# Shaping a minibinder for a DUF6883 domain

A tyrosine on one of the target's helices offers an aromatic ring and a hydroxyl amid a site rich in lysine and arginine. The target is a DUF6883 domain-containing protein from Alphaproteobacteria, and the binder is a helical protein of 93 residues. All structures and binding effects here are computed, not measured, and may be mistaken.

Target: MATLPNGGRALVEPEKLTGYILNLAHRTGRNKARVFLAALGLSTANANVLGNALSMAAQDSEAILGRTDAFGAHYAVEFVLENEGKRALVRSLWTIRTGEDFPRLVSAFVKDRSDG

Starting binder: MSEERKRVIKEFEEKLKGVKSKKDFVEVLKELVKAHKEGIITSEDLYDLGGLFLRKAGSGFMSEDEIEWRIDALYDIMKKPEELKLLEEDVNQ

Predicted starting complex, target first:
């Protein structure tokens, strides 16, 4: 199992959480924010719950390299988040930018359950 | 510029409806980026329109991960308008 390189130094910017990922007013992100609220009870009011879970996942969960380009190495980390008696699979996206050696949070979203 | 901006935005929204192939998708994106480079649309316009395009048309041609990484790039451009002002001030010294 490979984790994020330098995941213990992963950066989760609070404004990425409140301004995009959980922002119900964001033009292109609001549908994902609605799913976080419905599936996990997460909103800007408790953004720290998501932030803490993301920081833990960055250290402890398997990371899959998606692609590498001129901007950096791009990773995905999936983990189960539980909040207020609700559980969902969250996919988080990270980048180690060219010239840096630590991952930065790009985005996160609740994954569709494929029960098959 | 205001009328030209409005025309470009309206044309883009119509082109979004007509995207049928990956080639069409790439061509529309290139036109949007060109409009930004030429100063016709703002960095906020690029983030709004580009994000909308990536989510509505891009799902047929790229993964959700790739859409999110590209929206993050647009976000970086939008969030640094004051850094652009600082760079402009440095250039004018």
């Amino acid at each position: 199992m490979a984790t994020l390189p330098n995941g213990g130094r992963a950066l989760v910017e609070p404004e990425k959480l409140t301004g995009y990922i959980l922002n119900l007013a964001h033009r292109t992100g609001r549908n994902k924010a609605r799913v976080f609220l419905a599936a996990l009870g997460l909103s800007t009011a408790n953004a720290n719950v998501l932030g803490n879970a993301l920081s833990m996942a960055a250290q402890d969960s398997e990371a899959i390299l998606g692609r590498t380009d001129a901007f950096g190495a791009h990773y995905a980390v999936e983990f189960v988040l539980e909040n207020e008696g609700k559980r969902a699979l969250v996919r988080s996206l990270w980048t180690i930018r060219t010239g840096e050696d630590f991952p930065r949070l790009v985005s996160a979203f609740v994954k569709d359950r494929s029960d098959g | 510029m205001s009328e030209e901006r409005k025309r470009v935005i309206k044309e883009f929204e119509e082109k979004l409806k007509g995207v049928k192939s990956k080639k069409d998708f790439v061509e529309v994106l290139k036109e949007l980026v060109k409009a930004h480079k030429e100063g016709i649309i703002t960095s906020e316009d690029l983030y709004d329109l580009g994000g909308l395009f990536l989510r509505k048309a891009g799902s047929g041609f790229m993964s959700e991960d790739e859409i999110e990484w590209r929206i993050d790039a647009l976000y970086d451009i939008m969030k640094k308008p004051e850094e652009l002002k600082l760079l402009e001030e440095d250039v004018n010294q």

The binder's helix 4 lies across the target's strands and reaches the tyrosine, Tyr20. Its helix 3 faces the target loop carrying His26, Arg27 and Thr28. Each round alters the best design so far.

## 1. I71F

The binder's Ile71, on helix 4, only grazes the target's Tyr20. With phenylalanine there, predicted affinity is essentially unchanged.

The ring rests against the target's Tyr20 and His26, but the binder's Arg55 loses its hydrogen bond to the target's Thr28 backbone. Gain and loss may cancel, and Ile71 stays.

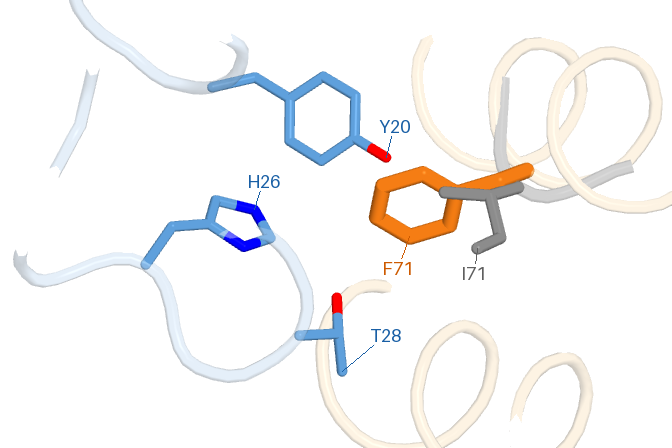
I71F near the target's Tyr20, His26 and Thr28, with the old side chain gray, the new one orange and target residues blue. In every panel, a dashed line is a polar contact in that particular model; a bond that most other predictions lack is treated as absent in the text.

## 2. E68R + D76E

On binder helix 4, Glu68 hydrogen-bonds to the target's Tyr20 and Ser107 and touches Leu93, while Asp76 forms a salt bridge with the target's Arg97. The pair of changes is predicted to impair binding and is dropped.

No reliable placement of the binder emerges. Arginine at 68 would bring positive charge near the target's Lys32, a plausible cause, though the longer acid at 76 may also contribute.

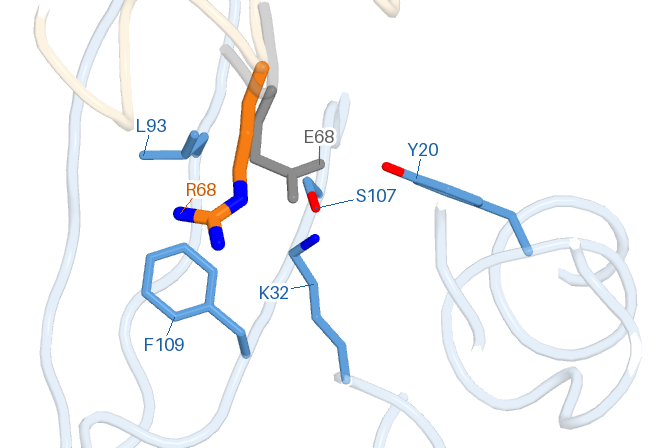
E68R with the target's Tyr20, Lys32, Leu93, Ser107 and Phe109.

## 3. D72F

The binder's Asp72, midway along helix 4, pairs with the target's Lys16 and lies against Val106. The phenylalanine variant scores far below the starting design.

Its position on the target becomes uncertain. A ring cannot balance the lysine's charge and may be too bulky here, so Asp72 remains.

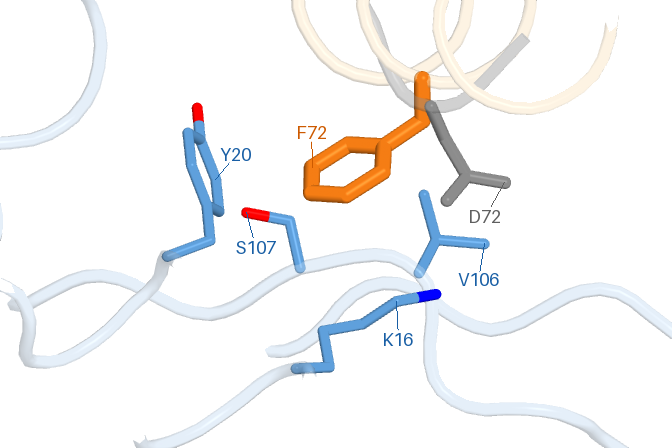
D72F with the target's Lys16, Tyr20, Val106 and Ser107.

## 4. L52F

Leu52, on binder helix 3, brushes the target's Arg27 and Thr28. Phenylalanine comes out ahead in the prediction, and L52F is carried forward.

The ring settles against Arg27. A flat aromatic face suits arginine's long chain and planar charged tip, which probably explains the gain.

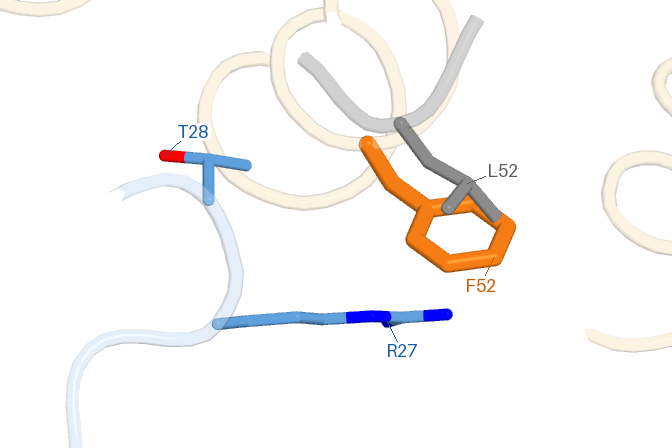
L52F beside the target's Arg27 and Thr28.

## 5. G51L

Next door, the binder's Gly51 makes only slight contact with the target's Thr28. With leucine, predicted affinity falls sharply, and the change is discarded.

Leu51 does press against Thr28, but the binder loses Tyr47's hydrogen bond to the target's His26, along with the contacts that its Glu13 and Phe52 make with Arg27. The added bulk seems to hold the target loop away.

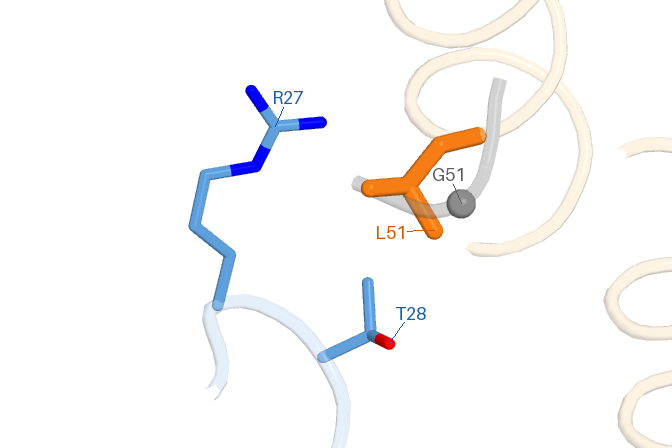
G51L beside the target's Arg27 and Thr28.

## 6. E13Q + E68V

Glu13, on binder helix 1, forms a salt bridge with the target's Arg27. The binder's Glu68 now pairs with the target's Lys32, besides contacting Tyr20, Leu93 and Ser107. This variant comes out far behind in the prediction and is set aside.

The model finds no dependable binding arrangement. Both changes remove a negative charge, and valine cannot make Glu68's hydrogen bonds, but their shares of the loss cannot be separated.

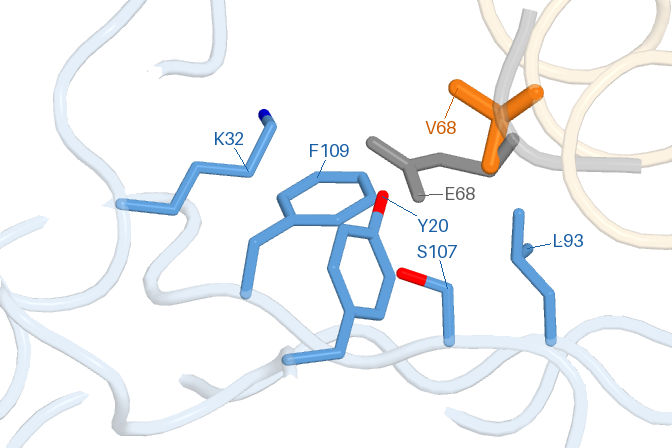
E68V with the target's Tyr20, Lys32, Leu93, Ser107 and Phe109.

## 7. G51A + D65N

The binder's Gly51 skims the target's Thr28, and its Asp65, early in helix 4, pairs with the target's Arg91 and touches Leu93. Together the changes are predicted to impair binding severely, and neither is kept.

The complex cannot be modelled with confidence. Alanine might crowd the loop, as leucine appears to, while asparagine keeps aspartate's shape without its charge. Either could be responsible.

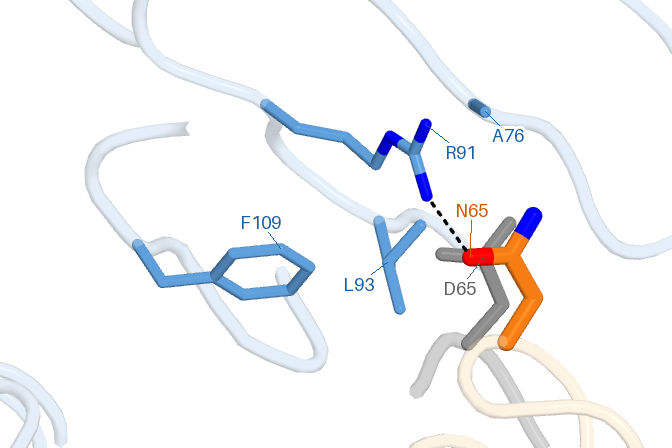
D65N with the target's Ala76, Arg91, Leu93 and Phe109.

## 8. E13S

Here the binder's Glu13, salt-bridged to the target's Arg27, changes alone. Serine scores below the best design so far and is not adopted.

Ser13 makes no lasting contact with the target, presumably because it lacks both the reach and the charge to engage the arginine.

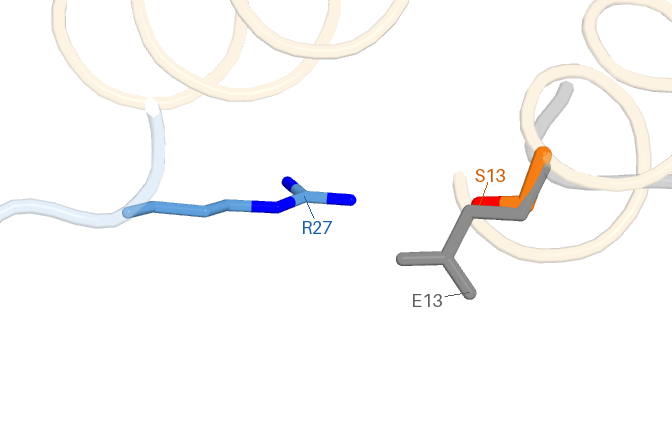
E13S near the target's Arg27.

## 9. D65A

The binder's Asp65, which meets the target's Arg91 and Leu93, becomes alanine. Predicted affinity falls steeply, so the aspartate stays.

No trustworthy pose remains. This single change shows that position 65 matters in its own right, and a need for negative charge opposite Arg91 would fit the asparagine variant too.

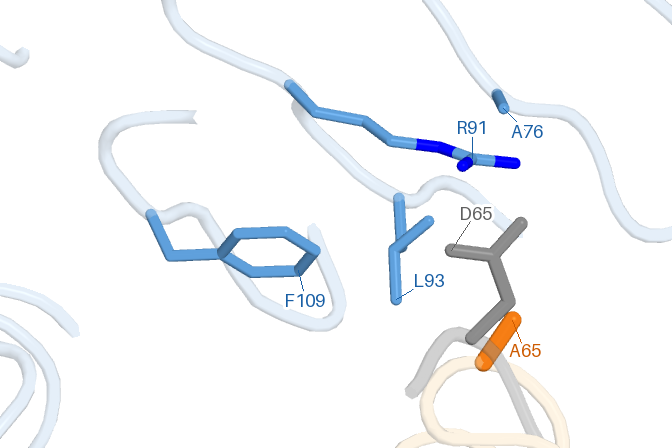
D65A with the target's Ala76, Arg91, Leu93 and Phe109.

## 10. E13W

Tryptophan replaces the binder's Glu13, the salt-bridge partner of the target's Arg27. It comes out behind in the prediction and is dropped.

Trp13 finds no stable contact, and the binder's Ile71 slips off the target's Tyr20. Since small and large replacements both lose ground, the missing charge is the likeliest common cause.

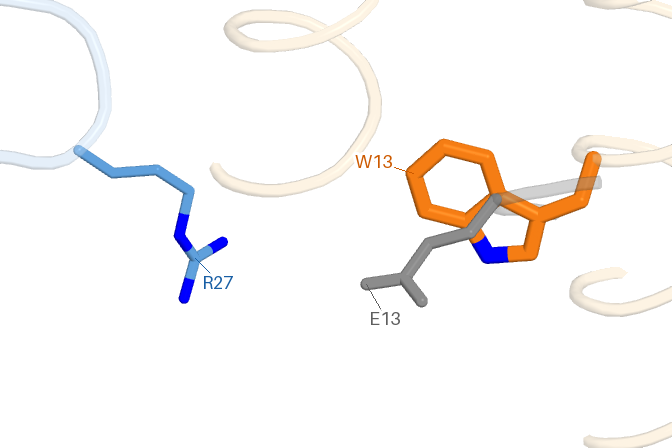
E13W near the target's Arg27.

## 11. Y75A

Tyr75, on binder helix 4, has only a glancing contact with the target's Lys16. Trimming it to alanine is predicted to impair binding, and the tyrosine is retained.

Ala75 has no persistent target contact. The binder's Glu13 and Phe52 also leave the target's Arg27, and its Ile71 leaves Tyr20. The tyrosine may support the binder's shape or orientation more than it grips the target.

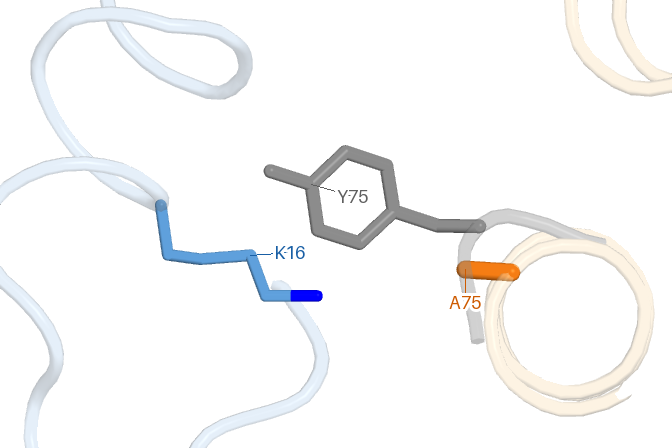
Y75A near the target's Lys16.

## 12. A73N + D76Q

On binder helix 4, Ala73 has no regular contact with the target, while Asp76 pairs with the target's Arg97. Predicted affinity rises, and both changes join L52F.

Asn73 hydrogen-bonds to the target's Asp69 and lies against Phe71, while Gln76 rests on Arg97 without a salt bridge. The binder's Leu87 also reaches the target's Phe71 and its Trp69 reaches the target's Tyr75, though its Ile71 loses Tyr20. Engaging the target's Asp69–Phe71 loop may drive the gain, but neither change is tested alone.

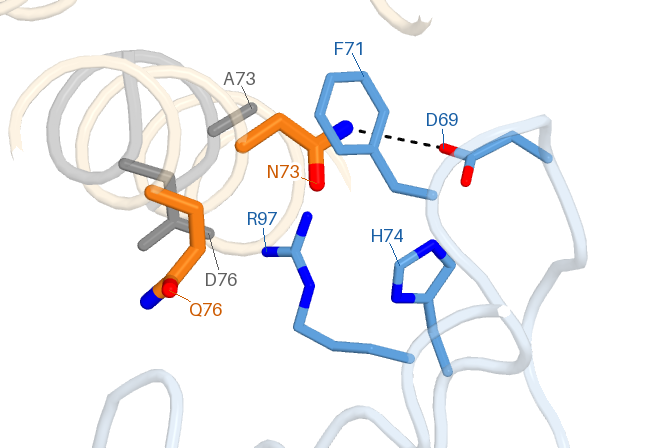
D76Q and A73N with the target's Asp69, Phe71, His74 and Arg97.

## 13. G50A

Gly50, on binder helix 3, makes no sustained contact with the target. Alanine scores above the best design so far and is carried forward.

Ala50 has no lasting target contact either, so direct interactions do not explain the result. Elsewhere, the binder's Leu86 and Glu89 meet the target's Ala70, and its Arg55 loses both the hydrogen bond to the Thr28 backbone and a potentially repulsive approach to Lys32. Alanine favors helices more than glycine does and may steady the fold.

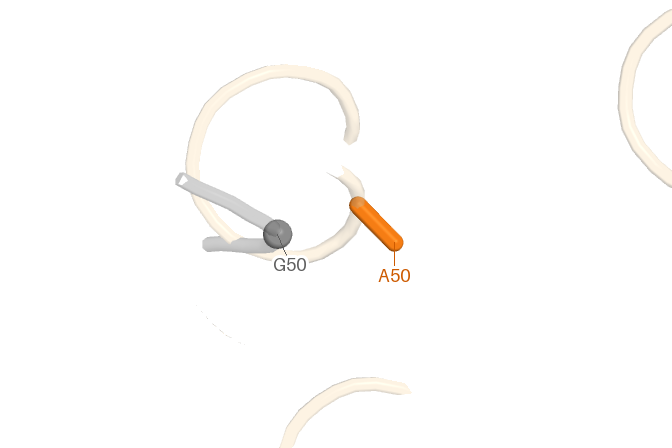
G50A, with no target residue near enough to be drawn.

## 14. L87I

Leu87, on binder helix 5, lies against the target's Phe71. Its isomer isoleucine comes out far behind in the prediction, so leucine stays.

The model can no longer place the binder securely. Isoleucine branches closer to the backbone, which may disturb the helix or its fit against the ring.

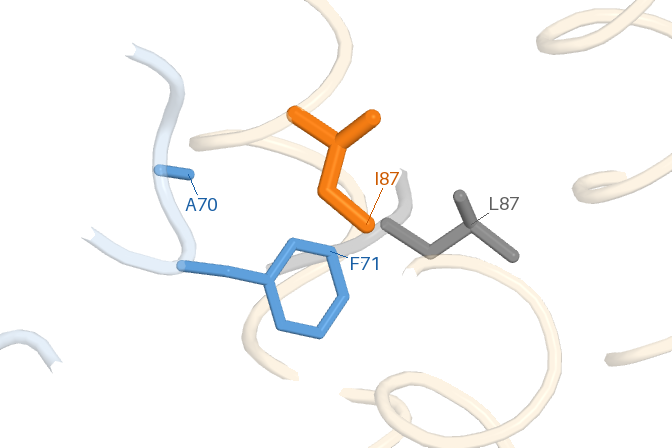
L87I, overlaid on the earlier design's pose, with the target's Ala70 and Phe71.

## 15. E64Q

Glu64, on binder helix 4, forms a salt bridge with the target's Lys32 and touches Phe109. Glutamine scores about level with the best design so far and is not taken up.

Gln64 keeps the Phe109 contact but loses Lys32. That bridge appears dispensable, perhaps because the binder's Glu68 can pair with the same lysine.

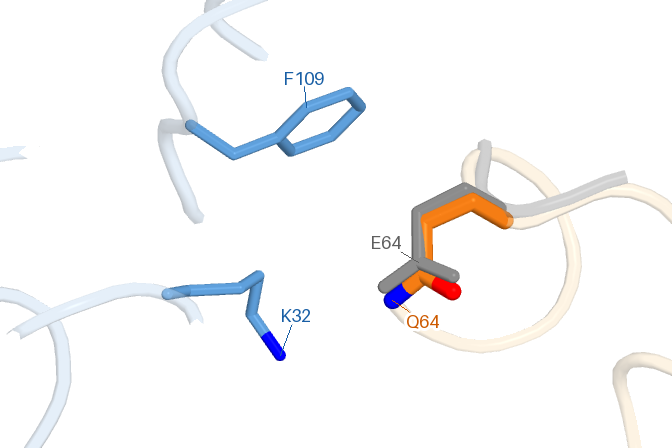
E64Q with the target's Lys32 and Phe109.

## 16. E66Q + D90Q

The binder's Glu66, on helix 4, and Asp90, on helix 5, both form salt bridges with the target's Arg67, and Asp90 also sits near the like-charged target Asp69. Predicted affinity falls heavily, and the pair is rejected.

Gln66 still hydrogen-bonds to Arg67, while Gln90 merely brushes the target's Phe71. Losing the charge pairing probably outweighs any relief from repulsion, including that between the binder's Lys22 and Arg67. The individual effects remain unknown.

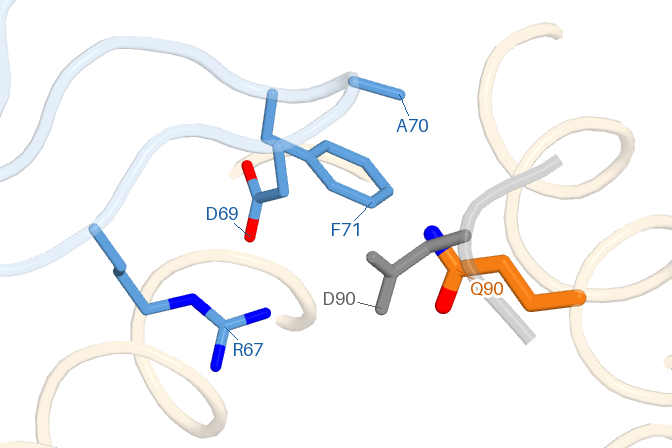
D90Q with the target's Arg67, Asp69, Ala70 and Phe71.

## What this target wants

The best design overall comes from round 13 and carries G50A + L52F + A73N + D76Q. It scores far above the start, with a confidently modelled interface.

Final binder: MSEERKRVIKEFEEKLKGVKSKKDFVEVLKELVKAHKEGIITSEDLYDLAGFFLRKAGSGFMSEDEIEWRIDNLYQIMKKPEELKLLEEDVNQ

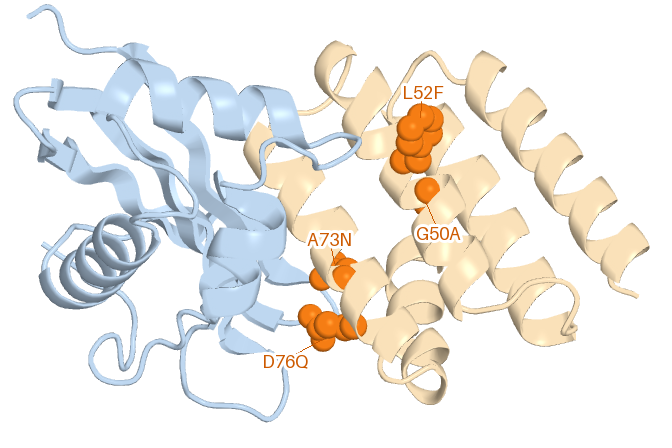
The final complex, with the target pale blue, the binder pale orange and side chains that differ from the start as orange spheres.

The predictions favor acidic binder residues opposite several of the target's positive charges. The clearest cases are Asp65 facing Arg91 and Asp72 facing Lys16. Paired changes also point to Glu68, facing Tyr20, Lys32 and Ser107, and to Glu66 and Asp90, facing Arg67. Glutamate is preferred at binder position 13, although its salt bridge is absent from the final model. Position 64 tolerates a neutral amide.

Around these charges, the predictions favor a ring at binder position 52 against the target's Arg27, Leu87 against the target's Phe71, and the amide pair Asn73 and Gln76. The binder's Trp69 spreads across the target's strands, though it is never varied. The binder's Ala50 and Tyr75 seem to help indirectly.

The changes to avoid, according to the predictions, are bulk at binder position 51, isoleucine at 87, truncation at 75, and loss of the acids at 13, 65, 68 and 72 or at 66 and 90 together.